Scientist: The target is a DUF3806 domain-containing protein from Bacteroidota, possibly just one domain of it.

Target sequence: MSEQRLKLTRDDFEEWLFSLPDKQQEFKTLFFDKTGVKLDYSIEALDDIEAWLLNSFEKKEDLLKEDNKHLLDLIVSYVGGIFRENLNAKWDIDLENEKNAYYRLPIITNDQMSVPVSPHTLITASIGRKKGNFISTVLKNTIKNLNK

Our starting 86-residue minibinder: QNHQNEEDEEEELKDAREIAEDFLENIDDNYGEKDNVPDEDMTVQQAMQFLKLFFGPPNVEILKEIEEYLKEEIKIFIEEIIKKKQ

Modelled complex:
């Protein structure tokens, strides 16, 4: 998604999807190198990631800098993967409706979810909110809503 | 009476406004280079949906207050996007 405002095609999105397992492993390695924590693809890993985000970035604009595009893509890939597995969901993207707030942003969704989840939006909001459990709270709430 | 309840509601409303502003900033990143303009009603709906992911089913009066705030903020936000494209 590094060039999301230019010429994003369905083929570009499919290539991005194929890259996710490698990016998720790359993030796990990077995170261990930086923190000594071995991420285990769990809901609890979201709190470890958020703690690191809050310690590493004072504001979301610091993460959104050009030098951090690859890093953000890795974080999106890993966080979104956790959501996909826990919600039995899929990645999707809207490349047609330019009026959609999630236009050209990958989302996690399925037929039973009334509200899609954008990992990009959750990550940046978590830095702004500084709660420490913002991302995991969203996942837990979404699971609860699906199980009722 | 209980001042803690009023302070908790005030803090929750502040949190909701800030989360909605973060959502709008992500939209601005998507629309800054395009000739399109976001739809006001759809943007309000999606911002309210985003808030519900975090807060769950908040108090009905808080929902109304947040939605009225968002309608005005999103109107201003869209006006700013239109100016950028002129």
């Amino acid at each position: 998604m590094s060039e999301q405002r230019l010429k994003l095609t369905r083929d570009d999105f499919e290539e991005w999807l194929f890259s996710l397992p490698d990016k998720q492993q790359e993030f796990k390695t990077l995170f261990f190198d930086k923190t000594g924590v071995k991420l285990d693809y769990s809901i609890e890993a979201l709190d470890d990631i958020e703690a690191w985000l809050l310690n590493s970035f004072e504001k979301k604009e610091d993460l959104l800098k050009e030098d951090n595009k690859h890093l953000l893509d890795l974080i999106v890939s890993y966080v979104g993967g956790i959501f996909r597995e826990n919600l039995n969901a899929k990645w999707d993207i809207d490349l047609e409706n330019e009026k959609n707030a999630y236009y050209r942003l990958p989302i996690i969704t399925n037929d039973q979810m009334s509200v899609p989840v954008s990992p990009h939006t959750l990550i940046t909001a978590s830095i702004g909110r500084k709660k420490g459990n913002f991302i995991s709270t969203v996942l837990k709430n979404t699971i609860k809503n699906l199980n009722k | 009476q209980n001042h803690q309840n009023e302070e908790d509601e005030e803090e929750e409303l502040k949190d909701a406004r800030e989360i909605a502003e973060d959502f709008l900033e992500n939209i601005d990143d998507n629309y800054g280079e395009k000739d399109n303009v976001p739809d006001e009603d759809m943007t309000v709906q999606q911002a309210m949906q985003f808030l519900k992911l975090f807060f769950g089913p908040p108090n009905v009066e808080i929902l109304k207050e947040i939605e009225e705030y968002l309608k005005e903020e999103i109107k201003i936000f869209i006006e700013e996007i239109i100016k950028k494209k002129q």

Where does it sit?

Colleague: Its first two helices and their connecting loop cover the target's loop around E98–L105, the stretch at V115–V117, and helical residues from H120 to N145, with K60 nearby. Nothing here is measured: the structures and all effects on binding are model predictions.

Scientist: The first trial changes the binder by D29→Q/E33→G/N36→L. What did those residues touch?

Colleague: D29 and E33 grazed target R5, and N36 hydrogen-bonded to the backbone of target E98. The combination is predicted to be damaging, and the starting design stays. The variant has no reliable placement, so the cause is unclear, though glycine can weaken a helix.

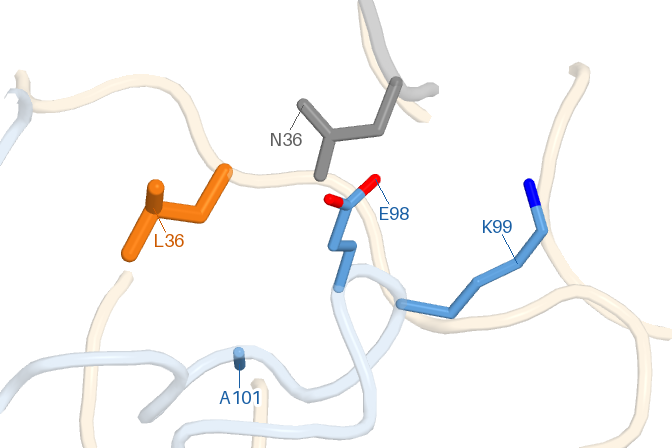
N36→L overlaid on the earlier pose near target E98, K99 and A101, with the old side chain gray, the new one orange and target residues blue. Each close-up shows one of several predicted models, with close polar atoms joined by dashes; the text follows the consensus of the predictions, so the two can differ.

Scientist: What about N30→R/Q49→G?

Colleague: N30 rested on target L105, and Q49 on target V115. This pair is superior by the score and becomes the current lead. R30 keeps L105 and adds a hydrogen bond to the backbone of target A101, while G49 hardly reaches V115. Arginine's reach plausibly helps, although the two substitutions are not separated.

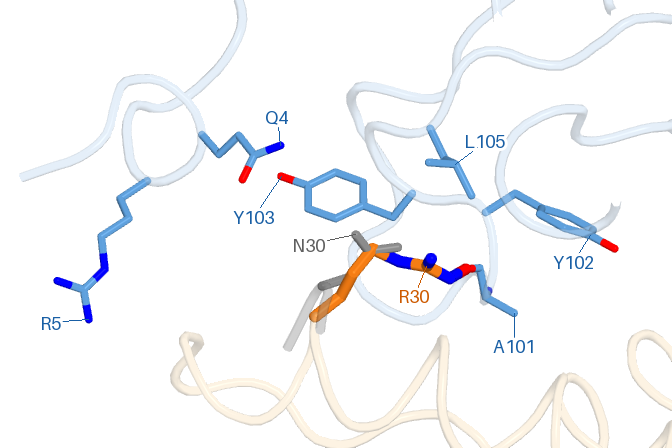
N30→R with target A101, Y103 and L105.

Scientist: And N36→Q/V37→R, in the binder's loop?

Colleague: N36 hydrogen-bonded to target E98, and V37's backbone to target K99. The variant is inferior by the score. Both new residues only brush those partners, suggesting that the longer side chains loosen the fit between the loops.

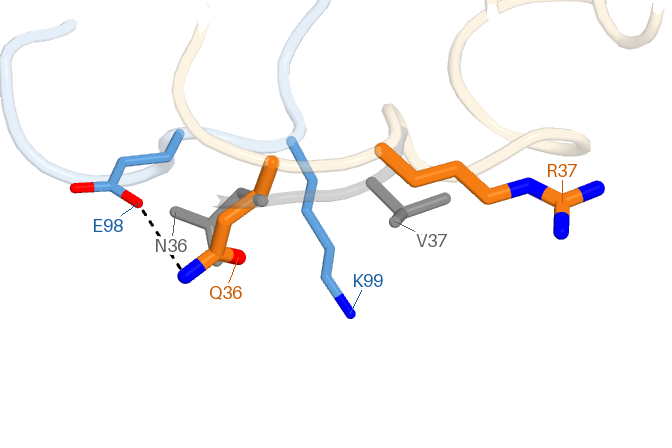
N36→Q/V37→R with target E98 and K99.

Scientist: How does R30→T/K34→W fare?

Colleague: R30 held target A101 and L105, while K34 had no steady partner. This is predicted to be severely damaging, and no dependable pose emerges. Threonine may be too short to replace arginine, but the bulky tryptophan could also be responsible.

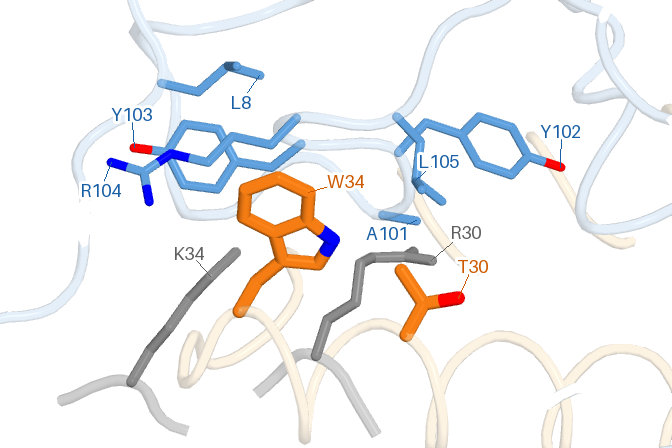
R30→T/K34→W near target A101, Y103 and L105.

Scientist: What happens with I19→D/F54→L?

Colleague: I19 lay against target R129 and F134, and F54 against target F134, T137 and V138. The result is inferior by the score. D19 forms a salt bridge with R129 but leaves F134, and L54 loses T137. The new charge pair apparently cannot make up for thinner hydrophobic packing.

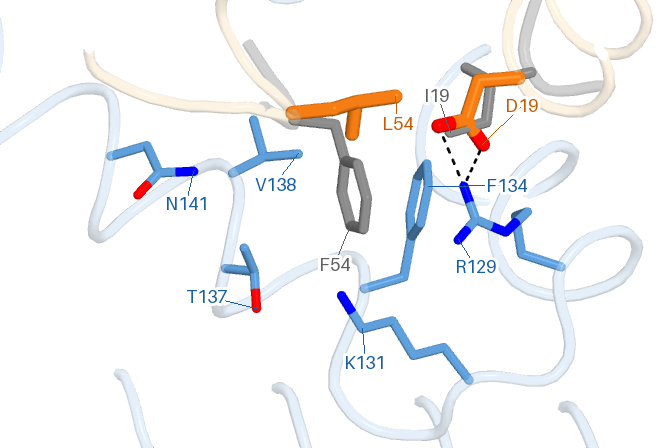
I19→D/F54→L with target R129, F134, T137 and V138.

Scientist: Next is D22→E/I78→V.

Colleague: D22 only skimmed target K60, A125, G128 and R129, and I78, in the binder's third helix, had no steady target contact. The pair is predicted to be advantageous and becomes the current lead. E22 forms a salt bridge with K60 and settles on A125 and G128. Its extra methylene probably supplies the reach, though V78, still away from the target, might contribute indirectly.

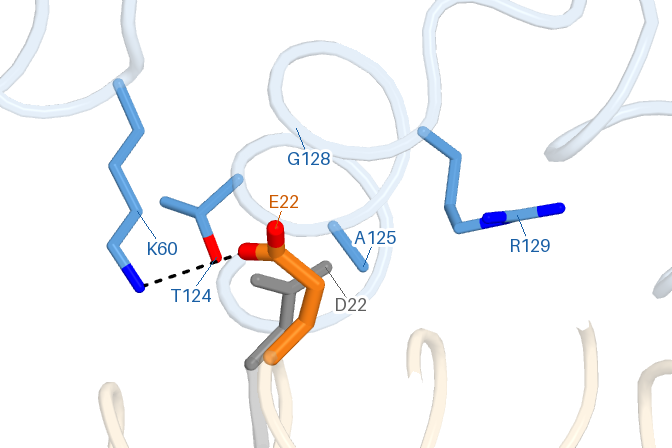
D22→E with target K60, A125, G128 and R129.

Scientist: What does E33→L/N36→R/L53→D do?

Colleague: E33 paired with target R5, N36 bonded to target E98, and L53 sat on target V115, V117 and V138. By the score, this is far inferior. Without a trustworthy pose I can only infer a cause: a charged aspartate among three valines could be costly, as could losing the R5 salt bridge.

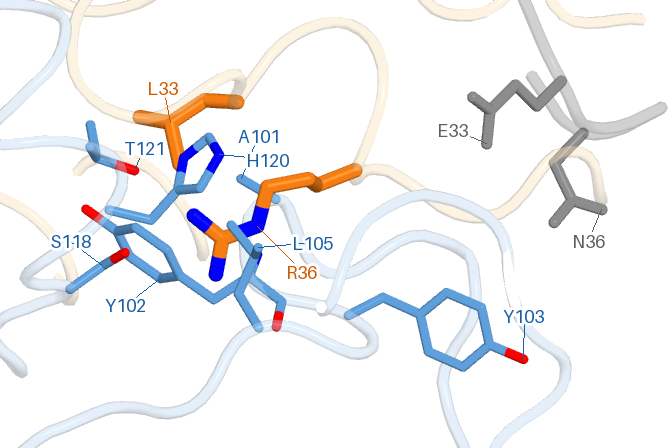
E33→L/N36→R overlaid on the earlier pose near target A101, Y103 and L105.

Scientist: And I19→V/N26→D?

Colleague: I19 contacted target R129 and F134, while N26 lightly touched several target residues, including H120 and T121. The pair is predicted to be tolerated, scoring about the same, so the current lead stays. V19 keeps both partners, and D26 hydrogen-bonds to H120 and T121. Those bonds may merely repay the cost of stripping water from a carboxylate.

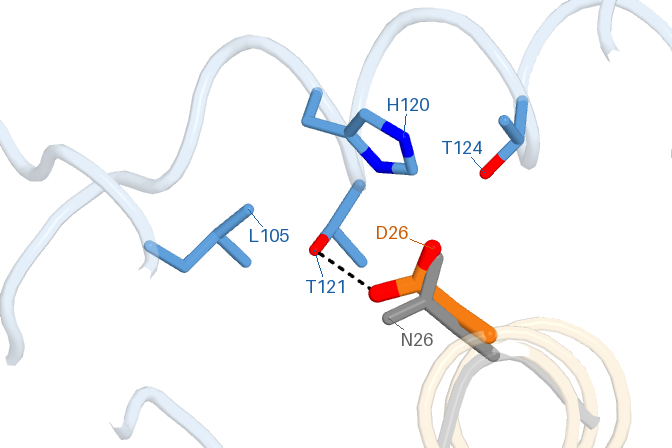
N26→D with target H120, T121 and T124.

Scientist: How about I19→W/F54→E?

Colleague: Both original residues leaned on target F134, and F54 also covered target T137 and V138. The predicted effect is highly damaging, with no convincing placement. Glutamate would put charge on a hydrophobic patch, and tryptophan may crowd it from the other side.

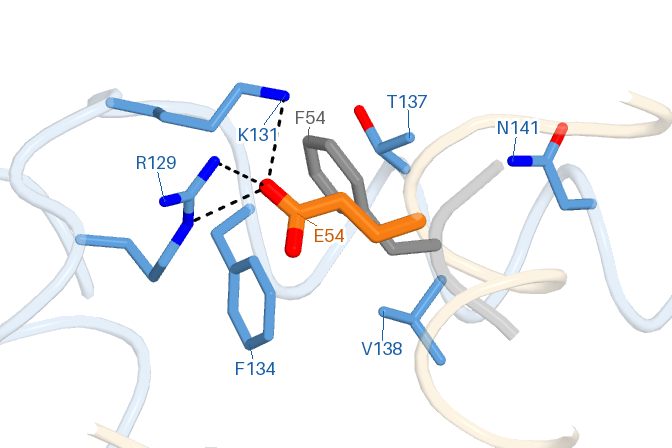
F54→E near target F134, T137 and V138.

Scientist: Then R30→Y/L53→H?

Colleague: R30 bonded to the backbone of target A101 and Y103, and L53 occupied the target's three valines. This variant is much inferior by the score. Y30 retains target L105 but loses both bonds. H53 gains hydrogen bonds to target T142 and the V115 backbone while leaving V138. Arginine's missing bonds are a plausible cause, but histidine may share the blame.

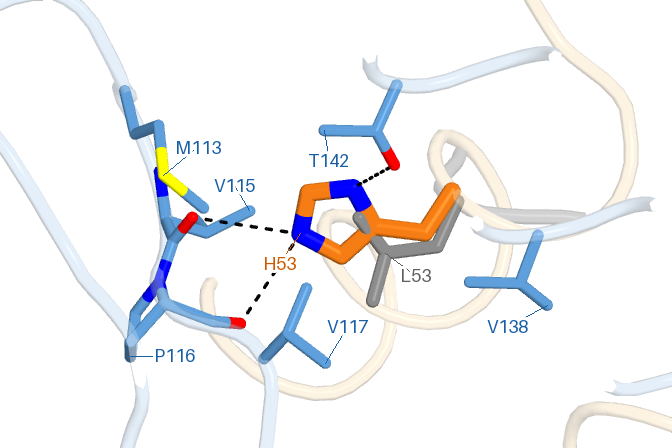
L53→H with target V115, V117, V138 and T142.

Scientist: What comes of I19→V/D39→S/F50→Y?

Colleague: I19 touched target R129 and F134, D39 lay on target K99, and F50 nestled among target T121, L122, A125 and F134. Together these are predicted to be very damaging, and the binder's position becomes uncertain. V19 appeared in a tolerated pair, so suspicion falls more on the serine or on tyrosine's hydroxyl entering a largely nonpolar pocket.

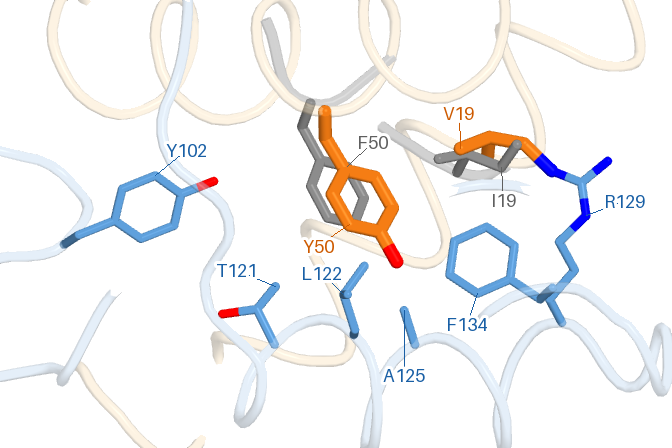
I19→V/F50→Y near target T121, L122, A125 and F134.

Scientist: Take Y31→F/N36→L/L53→Q.

Colleague: Y31 hydrogen-bonded to the backbone of target E98 and K99, N36 bonded to E98, and L53 rested on target V115, V117 and V138. The trio is far superior by the score and becomes the current lead. F31 packs against target A101, L36 against target E98 and Y103, and Q53 bonds to the backbone of target V115 and P116. The loop seems to welcome nonpolar cover, while neutral glutamine can satisfy exposed backbone. No single substitution earns the credit, and L36 also featured in the damaging first trial.

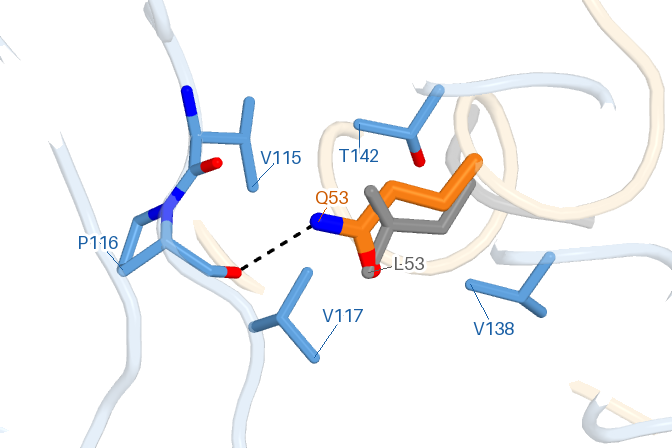
L53→Q with target V115, P116, V117 and V138.

Scientist: What of F31→L/Q46→G/F55→W?

Colleague: F31 covered target A101, Q46 bonded to target N100 and A101 and touched Y102, and F55 grazed target N141. This is predicted to be strongly damaging, leaving no reliable pose. Glycine removes a contacting side chain and may destabilize the second helix, though either other substitution could matter.

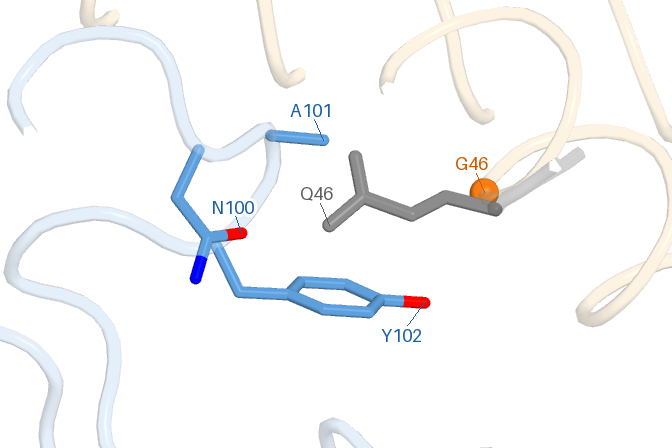
Q46→G near target N100, A101 and Y102.

Scientist: And K34→M/Q46→L?

Colleague: K34 had no steady partner, and Q46 made those bonds to target N100 and A101. The pair is predicted to be advantageous, so it becomes the current lead. M34 reaches target Y103, while L46 packs against target A101, Y102 and V115. Added hydrophobic contact around the two tyrosines probably outweighs the lost hydrogen bonds.

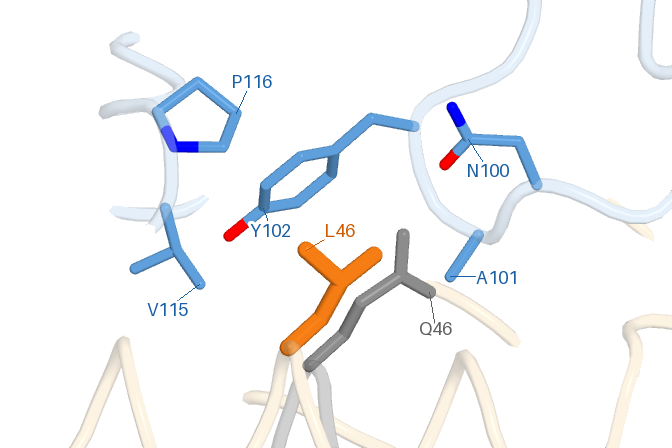
Q46→L with target N100, A101, Y102 and V115.

Scientist: How does F50→Y/K75→E compare?

Colleague: F50 sat among target T121, L122, A125 and F134, and K75 made no steady target contact. It is inferior by the score. Y50 keeps only T121, binder I19 loses F134, and E75 remains off the interface. Both variants containing Y50 fall behind, which suggests the hydroxyl fits poorly, although it never appears alone.

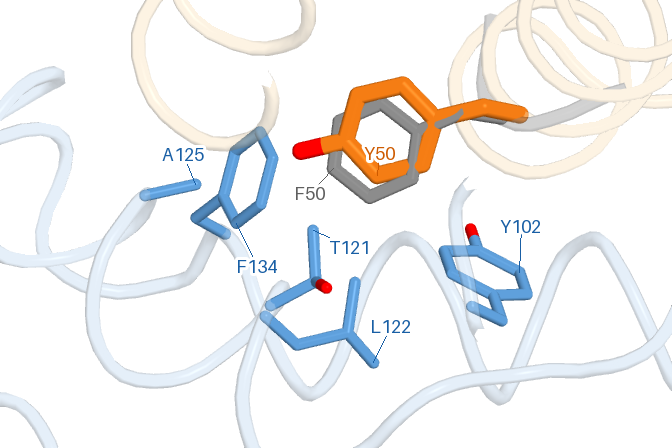
F50→Y with target T121, L122, A125 and F134.

Scientist: What about F23→L/E33→F?

Colleague: F23 lay against target Y102, while E33 has no steady partner in the current lead. The pair is predicted to be heavily damaging. L23 scarcely reaches Y102, F33 finds no lasting contact, and binder E18, E25 and F50 each lose some packing. Removing the ring at 23 may unseat the first helix, and F33 offers no visible compensation.

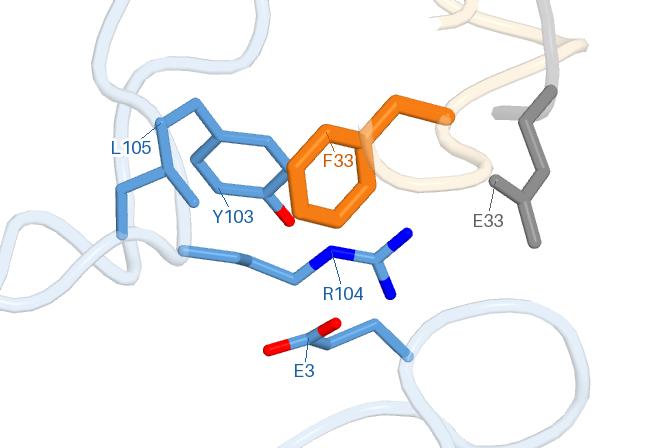
E33→F near target Y103, R104 and L105.

Scientist: And R30→E/K52→R?

Colleague: R30 bonded to the backbone of target A101 and rested on target L105, while K52 brushed target N145. The score puts this variant far inferior. E30 turns to target R5 and H120, R52 still only brushes N145, and binder E22 loses its salt bridge with target K60. Glutamate cannot donate hydrogen bonds as arginine does, which likely costs the hold on the loop.

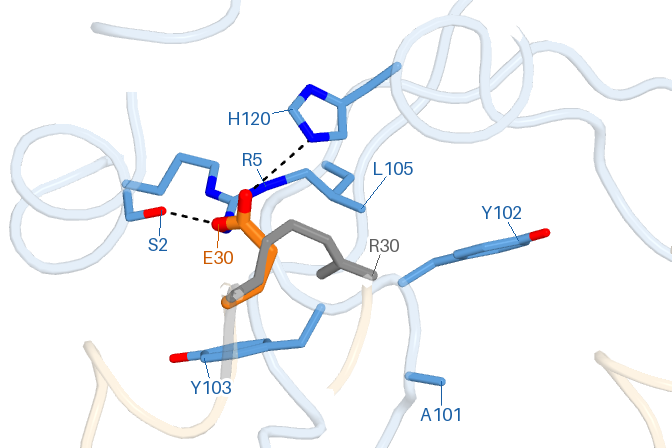
R30→E with target R5, A101, L105 and H120.

Scientist: Which design comes out best overall?

Colleague: The one carrying D22→E/N30→R/Y31→F/K34→M/N36→L/Q46→L/Q49→G/L53→Q/I78→V. It is far superior to the start by the score, with a confidently predicted interface.

Final sequence: QNHQNEEDEEEELKDAREIAEEFLENIDDRFGEMDLVPDEDMTVQLAMGFLKQFFGPPNVEILKEIEEYLKEEIKIFVEEIIKKKQ

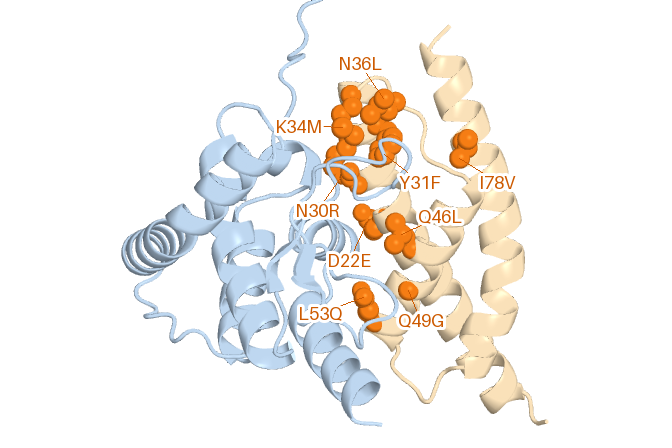
The final complex, with the target pale blue, the binder pale orange and side chains differing from the start as orange spheres.

Scientist: So what does this target want from a binder?

Colleague: The predictions favor a hydrophobic center, with binder F50 against target T121, L122 and A125, and binder F54 and a modest aliphatic residue at 19 around target F134. They also favor nonpolar cover for target A101, Y102 and Y103, supplied by binder F23, I27, F31, M34, L36 and L46.

Polar side chains seem to need the right reach: binder R30 to the target A101 backbone, and binder Q53 to the target V115 and P116 backbone. Acidic binder residues at 15, 18, 22 and 25 complement target K60, R129 and K131.

The predictions disfavor variants that replace R30, shrink F23, add a hydroxyl at 50, put glycine at 46, or place acids at 19, 53 or 54. Since substitutions always came in groups, these preferences remain inferences, and an added salt bridge or hydrogen bond does not by itself ensure better predicted binding.